Designing an antibody against a bacterial CENP-V/GFA domain-containing protein

A phenylalanine stands out at this binding site, its ring set in the acidic, proline-rich tail of a bacterial CENP-V/GFA domain-containing protein. The binder is an antibody Fv with a heavy chain (HC) and a light chain (LC), each numbered sequentially. All structures here are computed models, and all binding outcomes are predictions drawn from them, not measurements.

Target: MADTLKGACLCGGVNYEVADPEAMGYCHCTRCQRWTGSHLAGVVVAEENFTVTDGGDLIETYESEFAPRNFCRNCGSSIYDDLGGKYFVAAGLMKDLDMTPSFHLQVAYKAPWEEIGDSAPQFDENPPG

Starting design: VH: EVQLQQSGTVLARPGASVKMSCKASGYTFTNYAMHWVKQRPGQGLEWIGTILLVIDVPSYNQKFKGKAKLTAVTSASTAYMEVSSLTNEDSAVYYCTRSAYRLPNTLLYWGQGTSVTVSS VL: DVLMTQTPLSLPVSLGDQASISCRSSQSLLAQNGNNMLEWYLQKPGQSPKLLIYKASNRASGVPDRFSGSGSGTDFTLKISRVEAEDLGVYYCFQTYESLTFGGGTKLEIK

Predicted starting complex, target first:
């Protein structure tokens, strides 16, 4: 079927494509909550299958000792995190995304006002590194 | 019942590579992380790396980056570790170990170990 | 890197004695959610390691209640209230806070 998704940031300046998405899931950590205002829903994709088609010069990285955060410096939209050979691409920027979530990470830190409504495997913490 | 069956003893020469396997049964393979742990003769335990199977993402102890490679074949419920550029320092028993429910870094079930001996 | 230091290296005991094993980390293992990310494992001679304690004080399923874990932050203790012959082996602490690290081990042996 069609294996290419298109995404854009809020201002429309950053545009990208995701080919052959591998999985979709949630990260519930406090870093994602502070970065986005809630948990982060994301799509796992190999780096070579993520292509910025326009506005790559607008992508800025906030470096921290945890995970670097890639965002549009014009509008603030979260774009992706680097997982070491794969990206975790923010799901909400891809309007045609039709994947079923298959995992939850960092559930030990989930906000008390959120409720997990699916049966996907939950991991209280991340794996190391 | 949960079982992790590891591949058999390996005798290898310096400079070669070895790929060992860990076949899982009795549970849903992708619901857990799989870890690998090294133990040299008469010595303690050393964590090598972890693979989170649901997304096929490995993580490594910095000491083993470039030395060990973690992979899996989900359809066969089998995890693999390849150790390259073998030296005498790589002679050890290598364990695979599956995480506990929801606790990806808690090492609940252990395989029997694969013994690797590197000699010239 | 989180350094894990176990003391003593060897602990000779008589059957029925209480045993106490110490583990110290080079940085706090206390997570923001209040959990101490410290575990204890036992490796009996000729066997694979087995999980005893997770999150510093929780016994794994099937572990006798004579085993107890305590401590917080950087200092942790495993106690065995009445040592039995089946408790012999090497005990390892294991931190899961960052880049997973085992302690060097403590050998429990009969006098």
């Amino acid at each position: 079927m069609a294996d290419t998704l298109k995404g854009a940031c809020l201002c429309g300046g950053v545009n990208y494509e995701v080919a052959d998405p591998e999985a979709m899931g949630y990260c519930h950590c406090t870093r994602c909550q502070r970065w986005t205002g809630s948990h982060l829903a994301g799509v796992v994709v190999a780096e070579e299958n993520f292509t910025v088609t326009d506005g790559g010069d607008l992508i800025e990285t906030y470096e921290s000792e945890f995970a670097p955060r890639n965002f549009c410096r014009n509008c603030g939209s979260s774009i992706y995190d680097d997982l070491g050979g794969k990206y975790f691409v923010a799901a909400g920027l891809m309007k045609d995304l039709d994947m079923t979530p298959s995992f939850h990470l960092q559930v030990a830190y989930k906000a008390p006002w959120e409720e997990i409504g699916d049966s996907a495997p939950q991991f209280d913490e991340n794996p190391p590194g | 019942e949960v079982q992790l069956q590891q591949s058999g003893t390996v005798l290898a020469r310096p400079g070669a590579s070895v790929k060992m396997s860990c076949k899982a049964s009795g549970y849903t393979f992708t619901n857990y992380a799989m870890h690998w742990v090294k133990q040299r003769p008469g010595q303690g335990l050393e964590w090598i790396g972890t693979i989170l199977l649901v997304i096929d993402v490995p993580s490594y102890n910095q000491k083993f980056k470039g030395k060990a490679k973690l992979t899996a074949v989900t359809s066969a419920s089998t995890a693999y570790m390849e150790v390259s550029s073998l030296t005498n320092e790589d002679s050890a028993v290598y364990y695979c170990t599956r995480s506990a429910y929801r606790l990806p870094n808690t090492l609940l079930y252990w395989g029997q170990g694969t013994s690797v001996t590197v000699s010239s | 890197d989180v350094l894990m230091t176990q003391t003593p290296l060897s602990l000779p005991v008589s059957l029925g004695d209480q045993a106490s094993i110490s583990c110290r980390s080079s940085q706090s293992l206390l997570a923001q959610n209040g959990n101490n990310m410290l575990e204890w494992y036992l490796q009996k001679p000729g066997q694979s390691p087995k999980l005893l304690i997770y999150k510093a004080s929780n016994r794994a399923s099937g572990v006798p209640d004579r085993f107890s874990g305590s401590g917080s932050g950087t200092d942790f203790t495993l106690k065995i209230s009445r040592v039995e012959a089946e408790d012999l082996g090497v005990y390892y602490c294991f931190q899961t806070y960052e880049s997973l690290t085992f302690g060097g081990g403590t050998k429990l042996e009969i006098k």

At the start, the second and third HC loops meet that phenylalanine, target Phe123, and follow the tail to Pro128. The second HC loop also reaches target Phe103, while the first LC loop rests on target Tyr109. Each variant is made from and compared with the parent, the best design so far.

1. HC Arg102→Tyr replaces a third-loop arginine that lies against target Gln122 and Asp124, hydrogen-bonding to the first and making a salt bridge and a backbone hydrogen bond with the second. Predicted affinity falls sharply. No reliable binding geometry emerges, but tyrosine cannot form a salt bridge, so the lost positive charge is a likely cause.

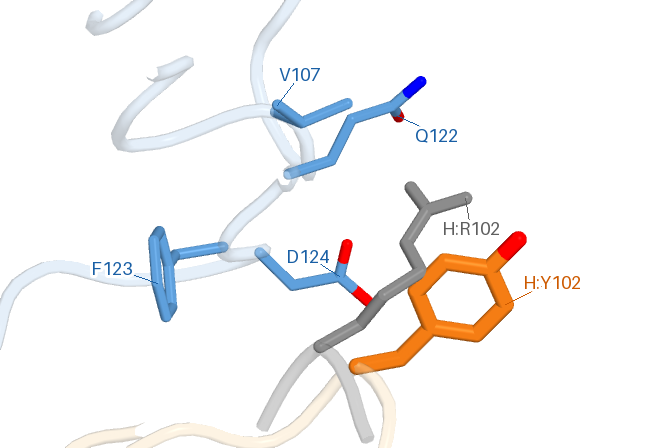
HC Arg102→Tyr is overlaid on the parent's pose near target Gln122, Phe123 and Asp124, with the old side chain gray, the new one orange and target residues blue. Only one of the repeated predictions is pictured each time, with dashes for its possible hydrogen bonds; the text follows the consensus of the predictions, so the two can differ.

2. HC Tyr32→Phe removes the hydroxyl from a first-loop residue that only grazes target Phe123. The variant underperforms badly in silico. Its placement on the target is uncertain, and so faint a contact does not explain the loss. The hydroxyl may help support the antibody's own loops.

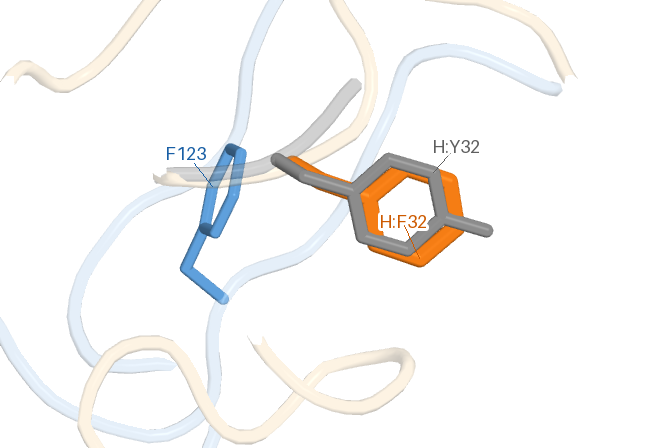
HC Tyr32→Phe is shown beside target Phe123.

3. HC Pro104→Met and HC Asn105→His come together in the third loop. The proline rests on target Phe123, and the asparagine hydrogen-bonds to the backbone of target Asn126. Predicted affinity rises, and this variant becomes the parent. Met104 lies along target Phe123, Glu125, Asn126 and Pro127, with a backbone hydrogen bond to Glu125. His105 keeps the bond to Asn126 and adds contact with target Glu125 and Pro128. Elsewhere, HC Ser59 settles against Pro128, HC Arg102 loses its hydrogen bond to target Gln122, and LC Met37 eases away from Glu125. Broader coverage of the tail probably accounts for the gain, though neither change can be credited alone.

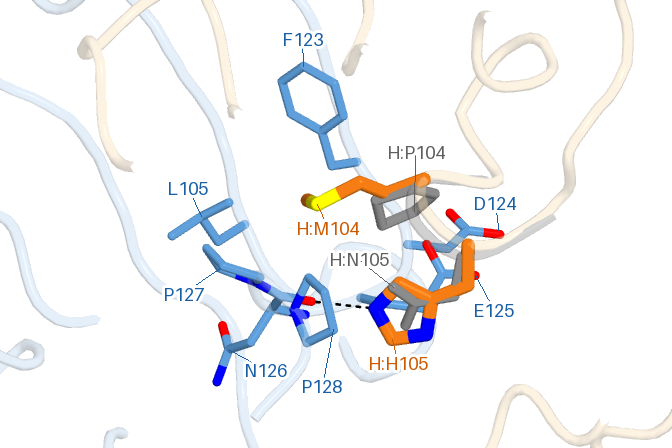
HC Pro104→Met and Asn105→His appear with target Leu105 and the stretch from Phe123 to Pro128.

4. HC Tyr32→Leu puts a branched aliphatic group in place of the ring that brushes target Phe123. The result is a large drop in predicted affinity. No convincing complex forms in the model, which suggests that hydrophobicity alone cannot stand in for this tyrosine.

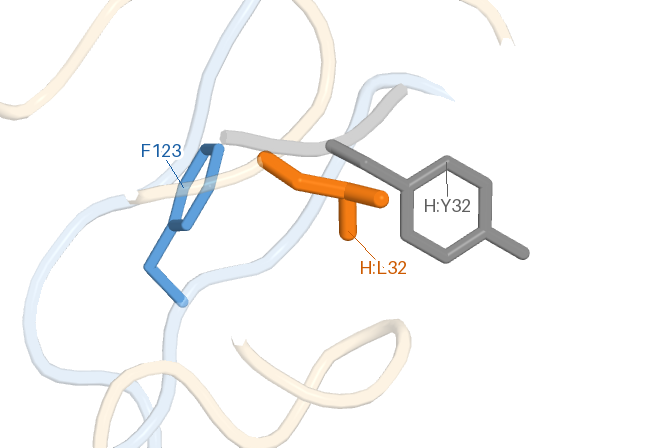
HC Tyr32→Leu is drawn with target Phe123.

5. HC Thr30→Ala is paired with HC Leu52→Glu. The threonine scarcely meets target Pro121, whereas the second-loop leucine presses on target Phe123 and Pro127. In silico, the pair greatly underperforms the parent. There is no dependable pose to inspect. A carboxylate between two nonpolar rings is plausibly costly, but the alanine may contribute too.

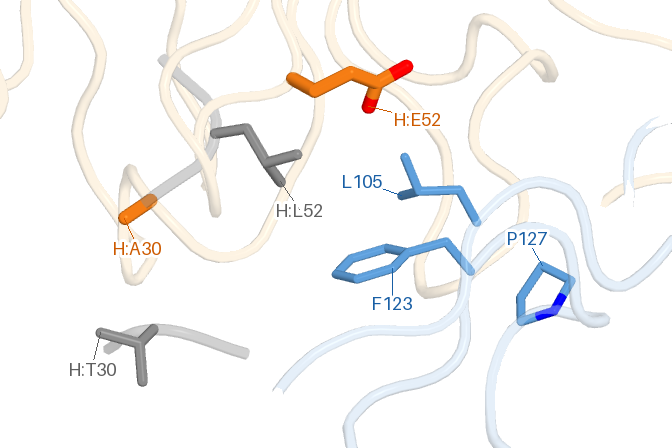
HC Leu52→Glu and Thr30→Ala are shown with target Leu105, Phe123 and Pro127.

6. HC Leu52→Ile reshapes the same contact with target Phe123 and Pro127, while HC Asp56→Lys reverses the charge of a residue that has a backbone hydrogen bond with target Lys86. Predicted affinity holds about level, and the parent stays. Ile52 still meets both rings, and Lys56 finds no lasting partner on the target. A similar hydrophobe seems acceptable and the bond to Lys86 dispensable, unless the two effects cancel.

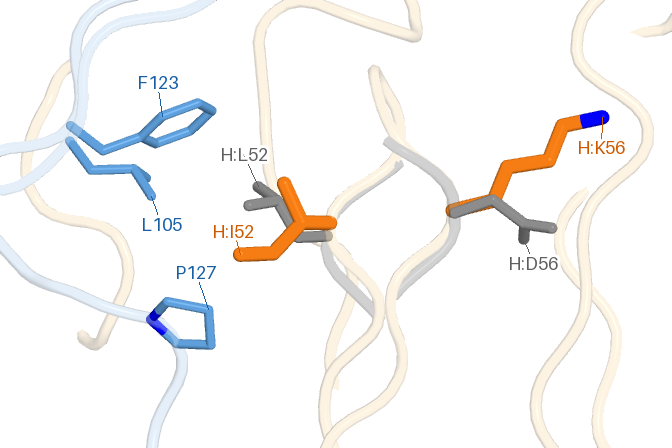
HC Leu52→Ile and Asp56→Lys appear with target Leu105, Phe123 and Pro127.

7. HC Tyr32→Ile accompanies HC Ser59→Trp. The tyrosine skims target Phe123, and the serine sits against target Pro128 and hydrogen-bonds to its backbone. Predicted affinity falls steeply. The model cannot place this variant with confidence. Tryptophan may crowd the end of the tail, but losing Tyr32 could be enough by itself.

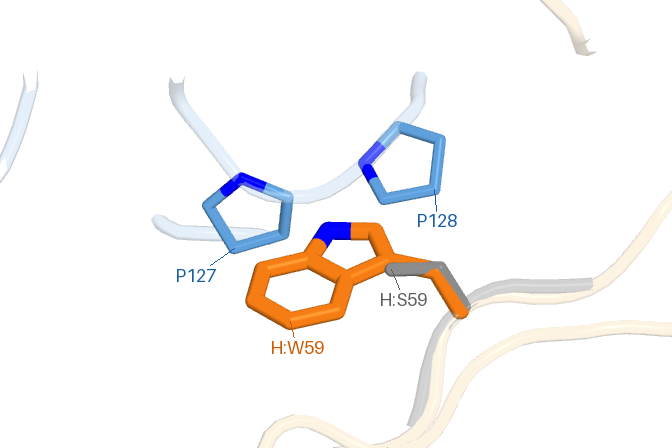
HC Ser59→Trp is overlaid on the parent's pose beside target Pro127 and Pro128.

8. HC Tyr32→Gln and HC Ser59→Asp bring an amide and an acid to those same positions, next to target Phe123 and Pro128 respectively. This variant underperforms by a wide margin in silico. Its binding mode is unresolved. Aspartate lacks serine's donor hydroxyl and adds negative charge near an acidic tail, though its effect cannot be separated from that of Gln32.

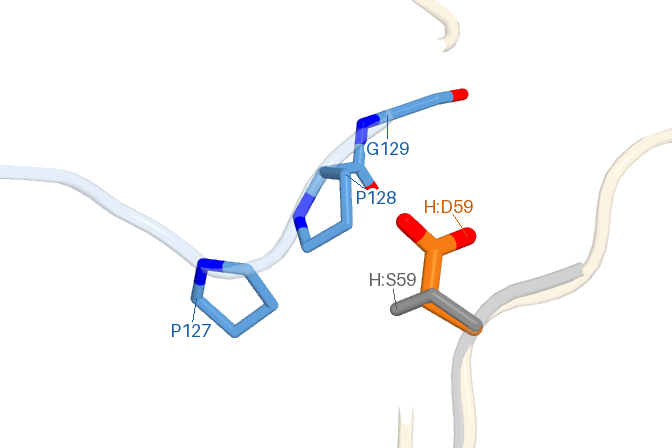
HC Ser59→Asp is overlaid on the parent's pose beside target Pro127, Pro128 and Gly129.

9. HC Thr50→Pro alters a second-loop contact with target Pro128, and HC Arg102→Glu alters the residue that leans on target Gln122 and pairs with Asp124. Predicted affinity ends far below the parent's. With no trustworthy pose, the reasons are tentative: glutamate should repel Asp124, and proline may distort the antibody's backbone.

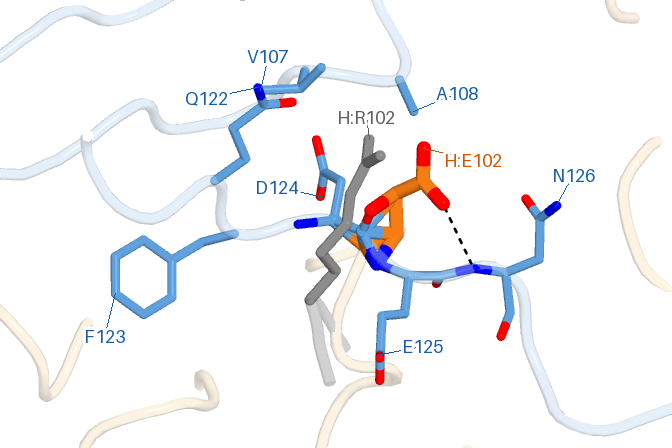
HC Arg102→Glu is drawn with target Val107, Ala108 and the stretch from Gln122 to Asn126.

10. HC Tyr32→Ser keeps a hydroxyl but removes the ring at the edge of target Phe123. The variant underperforms severely in silico. Serine still grazes Phe123, so the contacts offer no explanation. Taken with the phenylalanine and leucine results, this suggests that ring and hydroxyl are needed together, perhaps to brace the loops.

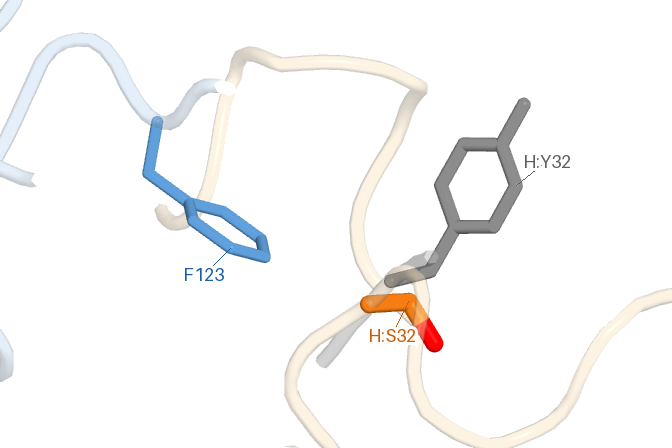
HC Tyr32→Ser is shown next to target Phe123.

11. HC His105→Tyr enlarges a ring that lies on target Glu125 and Pro128 and hydrogen-bonds to the Asn126 backbone. Predicted affinity falls. Tyrosine retains these interactions and also rests against Asn126, so lost contact is not the cause. The smaller histidine may simply fit with less strain.

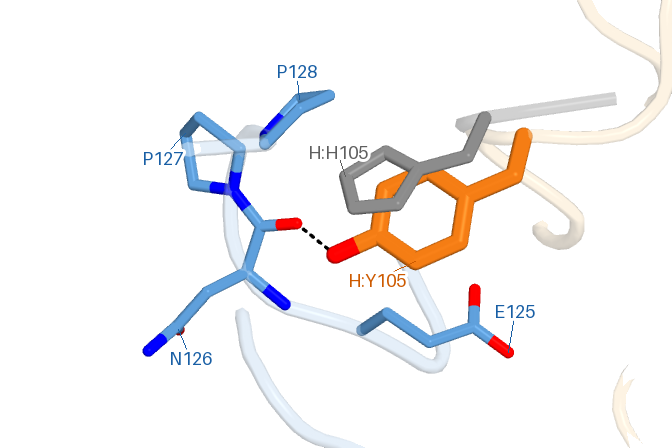
HC His105→Tyr appears with target Glu125, Asn126, Pro127 and Pro128.

12. HC Leu52→Ala shortens the side chain spanning target Phe123 and Pro127. A large fall in predicted affinity follows. Alanine reaches only Pro127. HC Val54 now meets Phe123 and HC Arg102 regains its hydrogen bond to target Gln122, but these apparently cannot make up for the missing hydrophobic bulk.

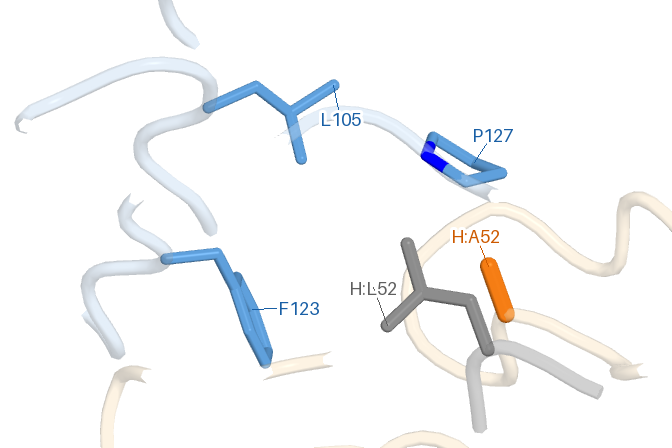
HC Leu52→Ala is drawn with target Leu105, Phe123 and Pro127.

13. HC Tyr32→Lys and LC Asn33→Lys add positive charge to the first loop of each chain. The tyrosine lightly touches target Phe123, and the asparagine rests on target Tyr109. Together they underperform heavily in silico. Each lysine keeps its predecessor's contact, leaving the loss unexplained at the interface. Earlier results point to removal of Tyr32, and the effect of the LC change alone is unknown.

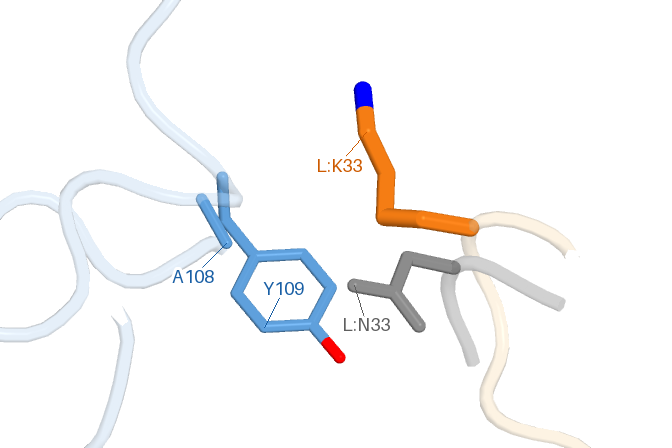
LC Asn33→Lys is shown with target Ala108 and Tyr109.

14. LC Met37→Trp places a large aromatic group where a first-loop methionine only just reaches target Glu125. The variant underperforms the parent in silico. Tryptophan makes fuller contact with Glu125, but covering a carboxylate without a countercharge may cost more than the packing returns.

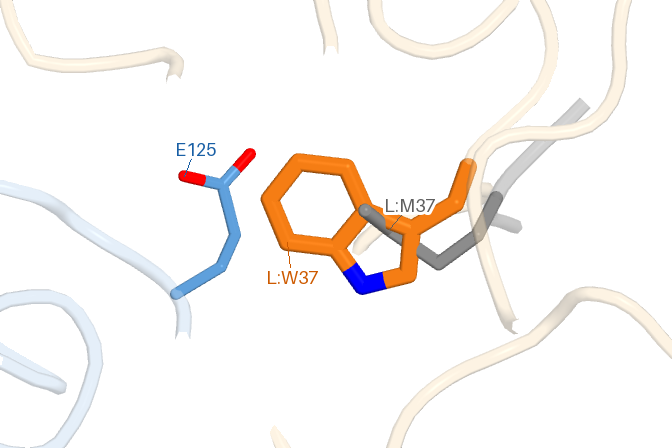
LC Met37→Trp appears beside target Glu125.

15. LC Gln32→Glu turns a first-loop amide lying against target Tyr109 into an acid of nearly the same shape. The variant outperforms the parent in silico, and the change is kept. Glutamate stays on Tyr109 and gains a hydrogen bond to Thr30, in a helix of the target. The likely benefit is a strong acceptor added without disturbing the packing.

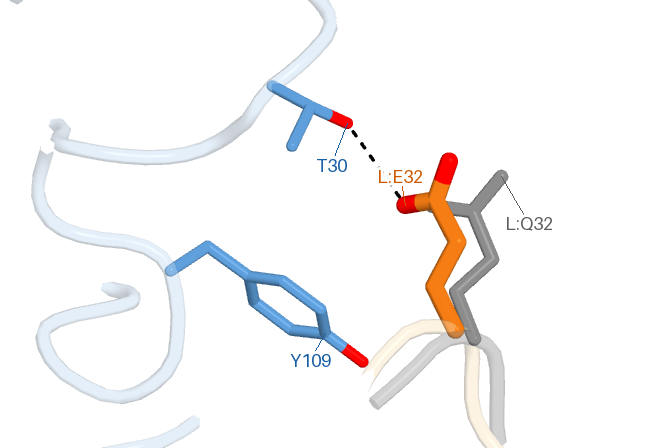
LC Gln32→Glu is drawn with target Thr30 and Tyr109.

The best design overall carries HC Pro104→Met, HC Asn105→His and LC Gln32→Glu. Its predicted affinity is far above that of the starting design, although confidence in the modelled interface is moderate.

Final design: VH: EVQLQQSGTVLARPGASVKMSCKASGYTFTNYAMHWVKQRPGQGLEWIGTILLVIDVPSYNQKFKGKAKLTAVTSASTAYMEVSSLTNEDSAVYYCTRSAYRLMHTLLYWGQGTSVTVSS VL: DVLMTQTPLSLPVSLGDQASISCRSSQSLLAENGNNMLEWYLQKPGQSPKLLIYKASNRASGVPDRFSGSGSGTDFTLKISRVEAEDLGVYYCFQTYESLTFGGGTKLEIK

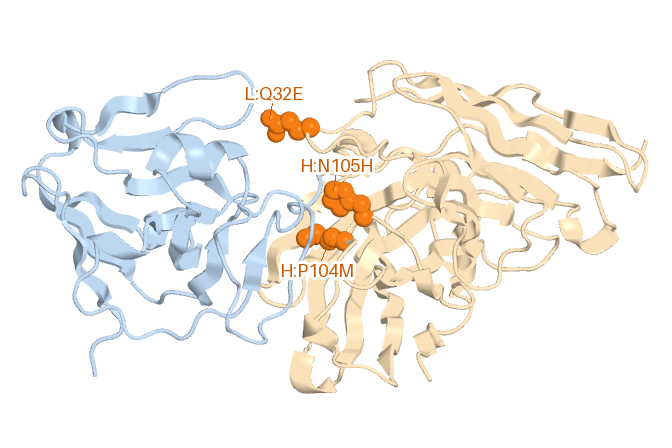
The whole final complex shows the target in pale blue and the binder in pale orange, with side chains that differ from the start as orange spheres.

The predictions favor a binder that follows the target's tail and matches its chemistry. Arginine at HC 102 complements target Asp124. Leucine at HC 52, or probably isoleucine, supplies aliphatic bulk against target Phe123. Methionine at HC 104 and histidine at HC 105, favored as a pair, combine packing with backbone hydrogen bonds farther along the tail. HC Trp47, Thr50 and Ser59 and LC Leu100 surround target Pro128. Away from the tail, HC Val54 and Ile55 cover target Phe103, and glutamate at LC 32 links target Tyr109 and Thr30.

The predictions also favor keeping HC Tyr32, despite its marginal contact with the target. They disfavor removing the positive charge at HC 102, shrinking HC 52, and placing larger aromatic groups at HC 105 or LC 37. Acid at HC 52, proline at HC 50, and bulk or acid at HC 59 are suspect too, though each appears only alongside another change.